Q: The target is a restriction endonuclease from Haloarculaceae, possibly one domain of it: MSYPGDGESFYTSNSDYSLDEIREMNNQDIGADVVEEDIAPELIERRDGWDVVYAEQKGGTDAGIDVIAKDADGNYVITEVKFTGKSSTPGKGMFDSFRGDHRQMEDEWIQDAFDDEIDEGSFDEYTEVKGAIRSNDYRKEAIVVQDASSGKSITKGLTDFGFDDVTVVRTGGVTK

The starting minibinder is: EIKLYNIGKVPVLEFEHDGIRYYFFLNKKVKLSEEEVEEILKNVAKEGDEKFVKEVEEFFRKKL

The predicted pose of the binder on its target:
């Protein structure tokens, strides 16, 4: 059985990794290096009507915001990618990075990270996004990367923490 | 809706179930064997119910 690839437009990725290289990486490196930096912006961009307006640069520090996108309705969505590994119950404990008293992906943390790490005017939508953040007029997405060996994903802890959208990436097929 | 496509060299099975968006990275080459499809369905069964697993199975059957 083969899948469409002949005569179709190929999607290109910013990924620097071949499938063989991915197979040799441990699951943490897949989550952090492949999904967060290379693939997640492309996954989001493929969503009908969505436009990625900011993504963290390859090789930069991981202290800031991973992805900012505009959804099909024109609303901003701020996305954080986390590797959960074998765990199937991600929750706020995955976000143990703080700016002062604010845990990663809390509203005030997002405002501080945006102001500190993203240069004024560095992308076309900067001013509009800044306004959305300050008025809490945005959604939060968690993309959690799970090993194929993990059980059913139980995402209630993420929505309880304040994520509006939850996405699950399973990498088991890649790591075999 | 169930989608299958490549991002670079990584084959991706995309679906939404119970309000959660899923991306399964496949260990795909040019062709998937019956054994490989069975492994994919086992992983889908972790996230979906029996009805949804049958929908994904039908998706692969239609690709034959």
């Amino acid at each position: 059985m083969s899948y469409p690839g002949d005569g179709e437009s190929f999607y290109t990725s910013n990924s620097d990794y071949s499938l063989d290289e991915i197979r040799e990486m441990n699951n943490q490196d897949i989550g952090a290096d492949v999904v967060e930096e290379d693939i997640a912006p492309e996954l989001i961009e493929r969503r009908d009507g969505w436009d990625v307006v900011y993504a963290e640069q390859k090789g930069g520090t991981d202290a800031g915001i991973d992805v900012i996108a505009k959804d099909a309705d024109g609303n901003y969505v701020i996305t954080e990618v986390k590797f959960t590994g074998k765990s199937s119950t991600p929750g706020k404990g995955m976000f143990d990075s703080f700016r002062g008293d604010h845990r990663q992906m809390e509203d005030e943390w997002i405002q501080d990270a945006f102001d500190d790490e993203i240069d004024e005017g560095s992308f076309d939508e900067y001013t509009e996004v800044k306004g959305a953040i300050r008025s809490n007029d945005y959604r939060k997405e968690a993309i959690v990367v799970q090993d194929a060996s993990s059980g059913k994903s139980i995402t209630k802890g993420l929505t309880d923490f304040g994520f509006d959208d939850v996405t699950v990436v399973r990498t088991g097929g890649v790591t075999k | 809706e169930i989608k299958l496509y490549n991002i670079g060299k990584v084959p991706v099975l995309e679906f939404e179930h119970d309000g959660i968006r899923y991306y399964f990275f496949l260990n795909k080459k040019v062709k998937l064997s019956e054994e490989e499809v069975e492994e994919i369905l086992k992983n889908v069964a972790k996230e979906g119910d029996e009805k949804f697993v049958k929908e994904v199975e039908e998706f692969f059957r239609k690709k034959l």

A: Every structure here, and every gain, loss or tie in binding, is computed rather than measured.

Q: Tell me what the binder mutations K9A+V12P do to affinity for the target.

A: They lower predicted affinity sharply. Loop residue K9 rests against target S18, and V12 in strand 2 grazes target L43. The candidate cannot be placed reliably. Proline lacks a backbone NH and may disrupt the strand, but neither mutation is tested alone.

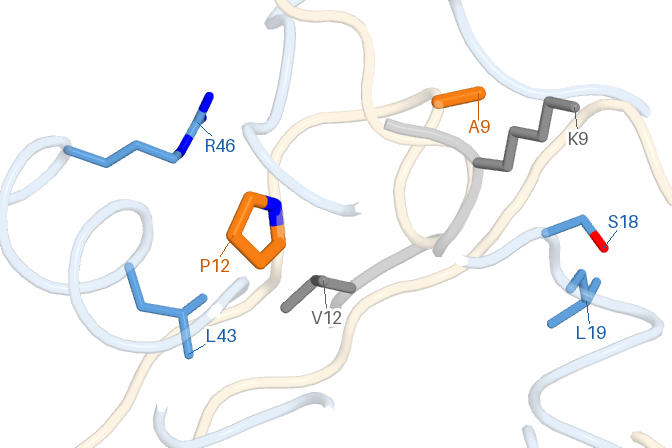
K9A+V12P laid onto the earlier pose near target S18 and L43, with old side chains gray, new ones orange and target residues blue. Only one of the repeated predictions is pictured each time, with dashes for its possible hydrogen bonds; the description keeps to bonds found in a majority of the models.

Q: With V10R+K28R, would the binder hold the target more firmly?

A: No, about as firmly in the prediction, so the template stays. In strand 2, position 10 goes from no steady contact to brushing target Y17 and I30. Loop residue 28 trades a graze of target Y3 for packing against I22. Binder K46 loses hydrogen bonds as the pose shifts, perhaps cancelling these gains.

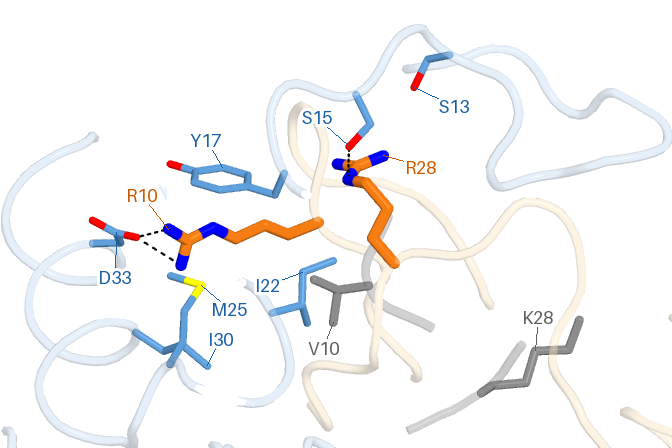
V10R+K28R with target Y17, I22 and I30.

Q: Suppose someone swaps in Y5E+G8R. Is that an upgrade?

A: No, a large predicted downgrade, with no trustworthy pose. Y5 in strand 1 lies against target R46, and loop residue G8 skims target Y11 to S13. Glutamate might pair with arginine, but it gives up the ring, and the loop may need glycine's flexibility.

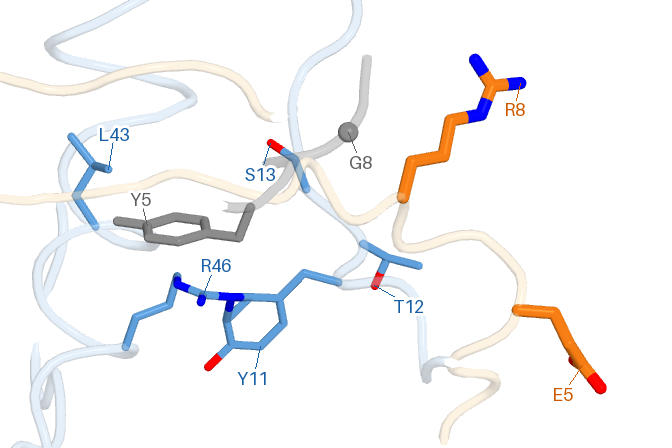
Y5E+G8R laid onto the earlier pose near target Y11, T12, S13 and R46.

Q: What does N6D+F25E do to affinity?

A: It lowers predicted affinity. F25 in strand 3 sits among target I39, L43, V169 and T171. Glutamate keeps the backbone hydrogen bond to target R170 but meets Y3 and F10 in a different pose, plausibly because charge suits that greasy patch poorly. In strand 1, position 6 loses faint contacts with target Y11 and R46.

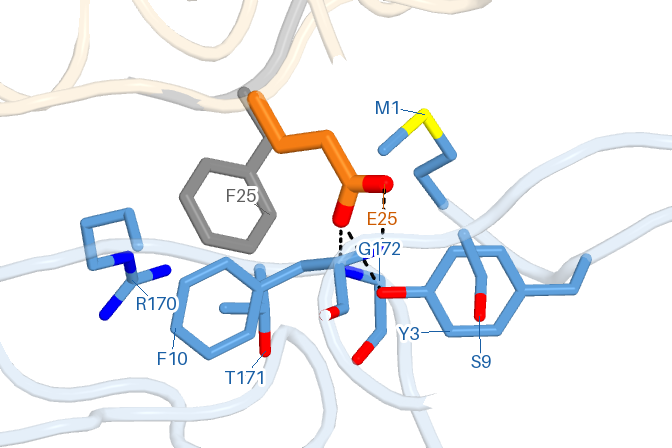
F25E with target Y3, F10 and R170, the old binder laid onto the new pose.

Q: Would R21Y+F60Y give a firmer hold?

A: No, a far weaker one in the prediction. R21 in strand 3 lies against target R47 and T167 and pairs with the V168 backbone, while F60 in helix 2 just reaches target M1. Removing a charge beside R47 sounds helpful, yet the pose becomes uncertain, leaving the cause unclear.

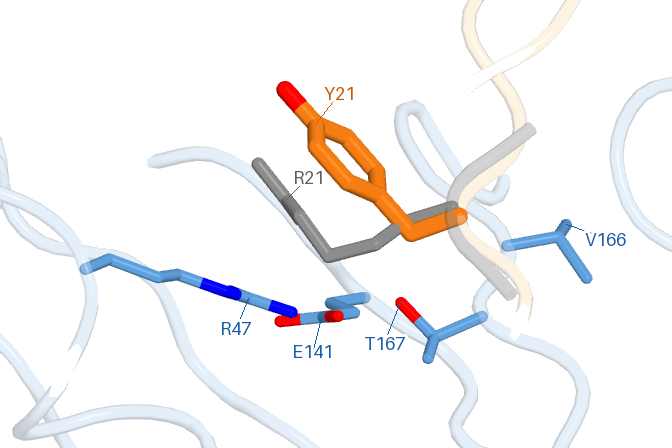
R21Y with target R47, V166 and T167.

Q: Is N27D+L32F an upgrade?

A: More of a wash, as modelled, and it is not kept. Both are loop positions. Residue 27 only skims the target, near K176, before and after. Residue 32 loses its hold on target M1 and Y3, which suggests those contacts matter little.

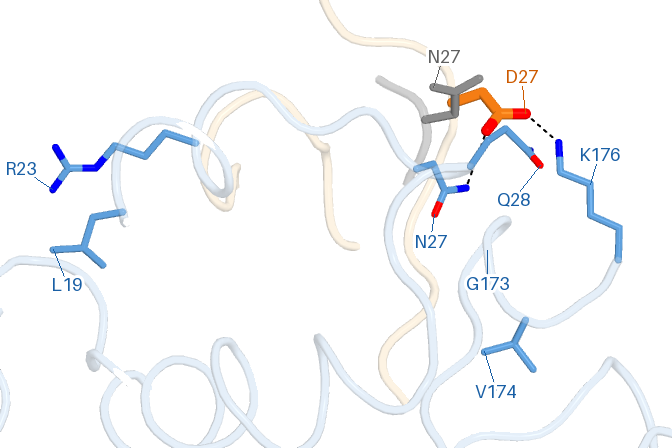
N27D with target N27, Q28 and K176.

Q: Tell me what I7V+N27P does to affinity.

A: It raises predicted affinity, and this candidate becomes the template. I7 in strand 1 touches target S13, E42, L43 and R46, whereas the smaller valine settles against I39 and E42. Proline meets target V174 and may stiffen its loop. The pose shifts, bringing binder K9 against target D16 and Y17. The two mutations share the credit.

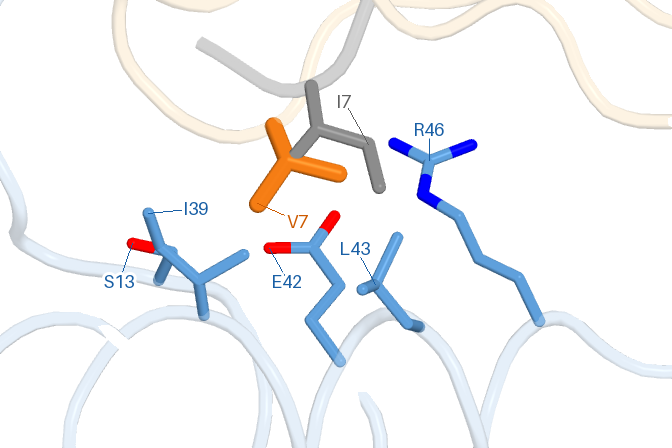
I7V with target I39, E42, L43 and R46.

Q: Would V10I+L32F+N43E make the binder hold more firmly?

A: Yes, by prediction, and all three join the template. Isoleucine's extra carbon turns a light touch into packing against target Y17 and S18. In helix 1, E43 trades asparagine's hydrogen bond to target G173 for a salt bridge with R170. F32 gains a backbone bond to target Y3. No single contribution is isolated.

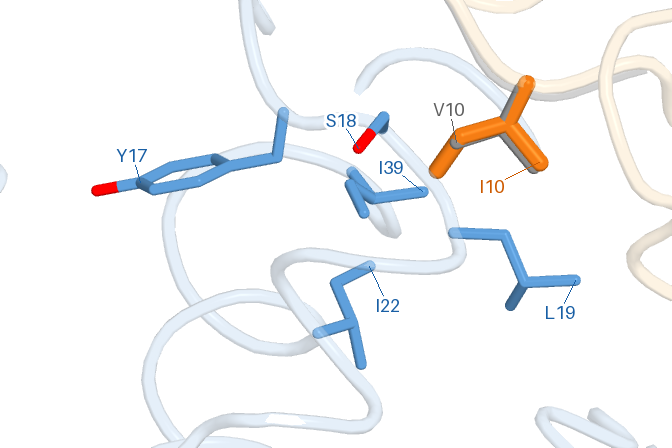
V10I with target Y17, S18, L19 and I22.

Q: Suppose I10V+G19V+E39F goes in. An upgrade?

A: No, a steep predicted downgrade. Position 10 loses target Y17, though it gains L19. Loop residue V19 adds a backbone bond to target V166, and F39 in helix 1 turns a graze into packing against target G173 and V174. Binder E43 loses those same two partners, and I40 loses target T175, so the ring may displace useful contacts.

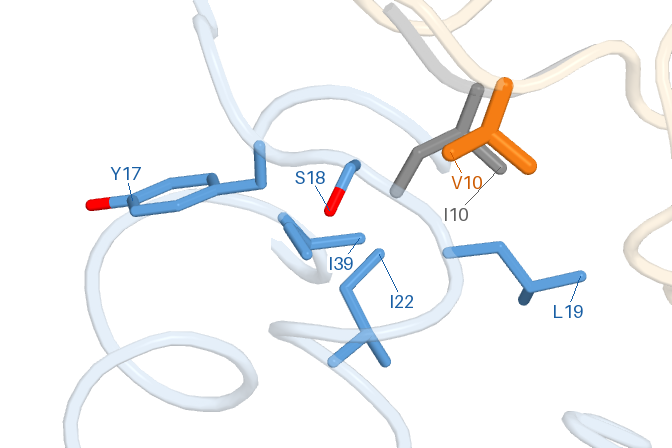
I10V with target Y17, S18 and L19.

Q: What does P27D+V37I do to affinity?

A: It lowers predicted affinity. Proline, which touches target T175 in this template, gives way to an aspartate that forms a salt bridge with target R23 but sits near the like-charged D20. In helix 1, position 37 loses target Y3. Repulsion or a looser loop could outweigh the bridge.

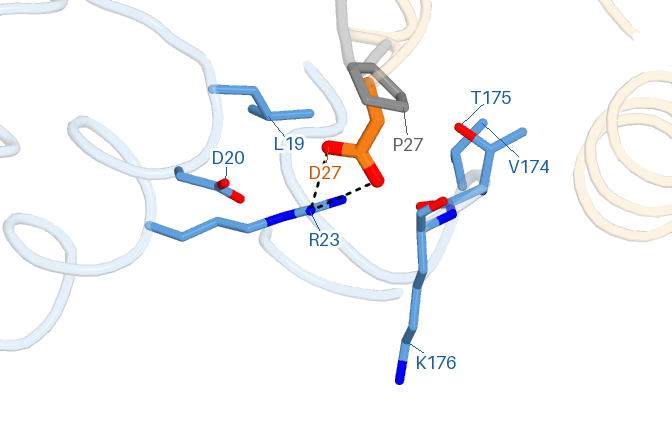
P27D with target D20, R23, T175 and K176.

Q: With I10N+I20W, is the hold firmer?

A: No, it is predicted to be much weaker. Asparagine leaves target Y17 and S18 to hydrogen-bond with the backbone of target N27. Tryptophan in strand 3 keeps target T155 and adds V166. Losing nonpolar packing at 10 is a plausible cause, though the bulky ring could also shift the pose.

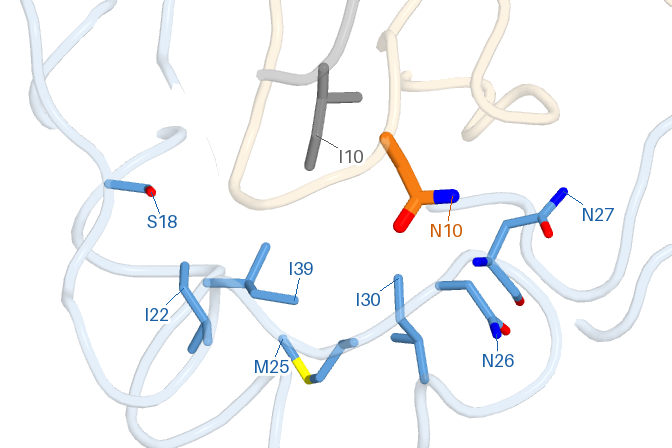
I10N with target S18, I22 and N27.

Q: Is swapping in K9F+V37R an upgrade?

A: No, a large computed downgrade. K9 lies along target D16, Y17 and S18, but phenylalanine goes to G7, E8 and L19, and binder I10 loses its packing too. R37 gives up target Y3. The binder seems to lose its footing on the target loop around Y17.

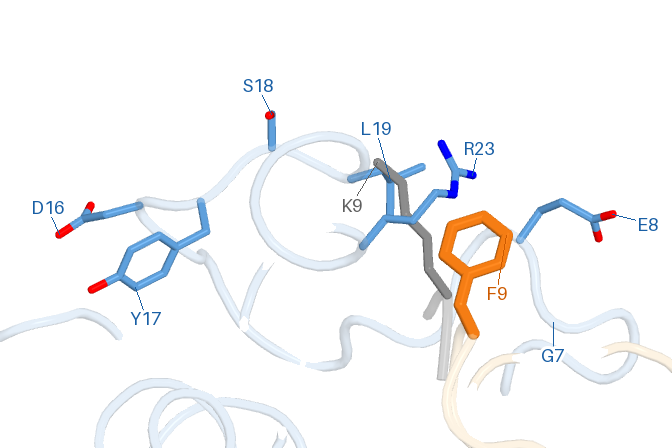
K9F with target G7, E8, D16, Y17, S18 and L19.

Q: Tell me what R21M+E39I does to affinity.

A: It lowers predicted affinity. Methionine keeps target T167 and the V168 backbone bond but loses R47, so any relief from repulsion comes with lost packing. I39 turns a faint contact with target V174 into a closer one, while binder N6 loses its hydrogen bond to target R46. Which mutation costs more is unresolved.

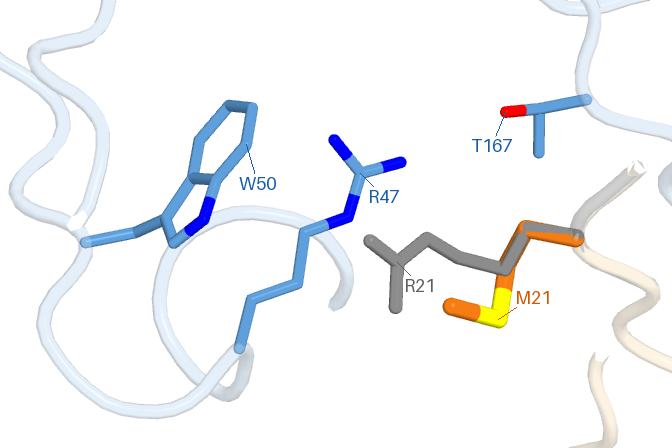
R21M with target R47, W50 and T167.

Q: Would F24E+K63V hold the target more firmly?

A: No, far less firmly in the prediction. F24 in strand 3 covers target R170 and V174, while glutamate forms a salt bridge with R170 but loses V174. In helix 2, position 63 loses target P4. A charge pair may be a poor substitute for the ring's broad surface.

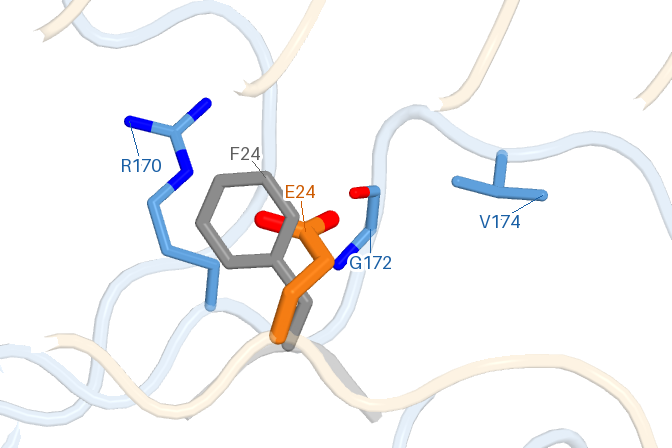
F24E with target R170, G172 and V174.

Q: Suppose someone tries L26A+E34Q. An upgrade?

A: No, a major predicted downgrade. Loop residue L26 loses target V174, and E34 in helix 1 loses its backbone bond to target M1. Binder K9 and I10 also slip off target Y17, so the leucine may help brace the whole pose.

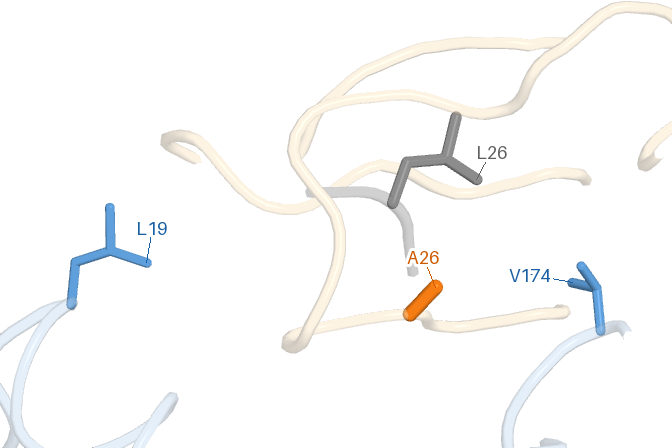
L26A with target L19 and V174.

Q: What does Y5F+F60V do to affinity?

A: It raises predicted affinity, and both mutations are kept. Without the hydroxyl, the ring at 5 retains target R46 and adds the nonpolar L43, while binder V7 regains target I39. V60 gives up target Y3. Better packing on the target helix may explain the gain, but F5 is not tested alone.

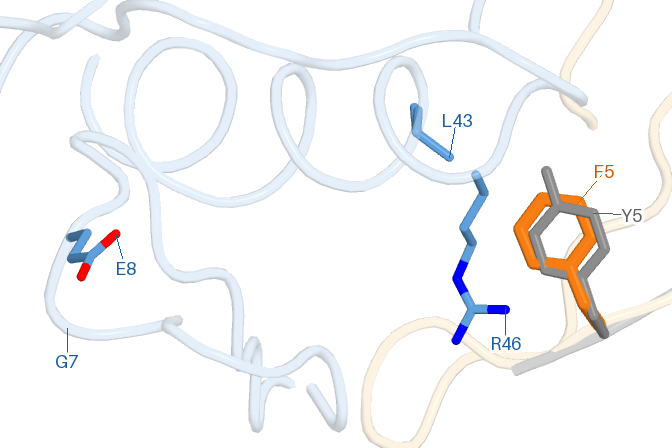
Y5F with target L43 and R46.

Q: Which design is best overall?

A: That last candidate, which carries Y5F+I7V+V10I+N27P+L32F+N43E+F60V. It is predicted to bind far better than the start, with a confidently modelled interface: EIKLFNVGKIPVLEFEHDGIRYYFFLPKKVKFSEEEVEEILKEVAKEGDEKFVKEVEEFVRKKL

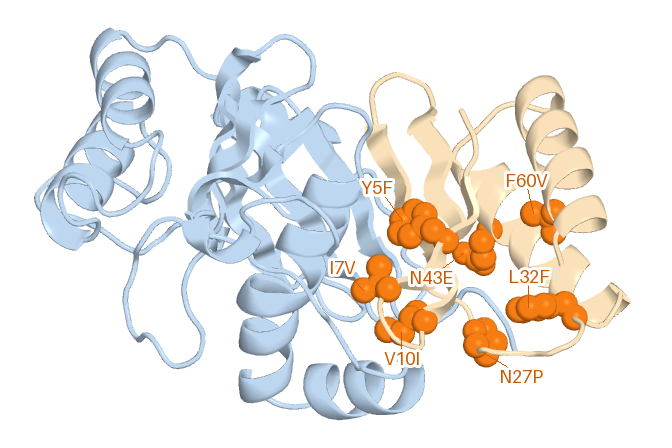
The final complex, with the target pale blue, the binder pale orange and side chains that differ from the start as orange spheres.

Q: What does this target want from a binder?

A: The predictions favor a strand, binder residues 21 to 25, that pairs its backbone with target V166 to R170. Along it they favor arginine at 21 despite nearby target R47, and aromatic rings at 23 to 25. Y23 hydrogen-bonds to target R47, F24 covers R170 and V174, and F25 fills the nonpolar patch around I39, L43 and V169.

Around that core, they favor phenylalanine at 5 and valine at 7 against the target helix, with binder G8, K9 and I10 along target S15 to L19. Leucine at 26 and proline at 27 suit the loop, and glutamate at 43 pairs with target R170. Contacts with the target's first few residues look more expendable.

The predictions disfavor candidates that replace the rings at 5, 24 or 25 with glutamate, shrink 10 or 26, put proline into strand 2, or make 39 hydrophobic. Because mutations always come in groups here, each of these preferences is an inference.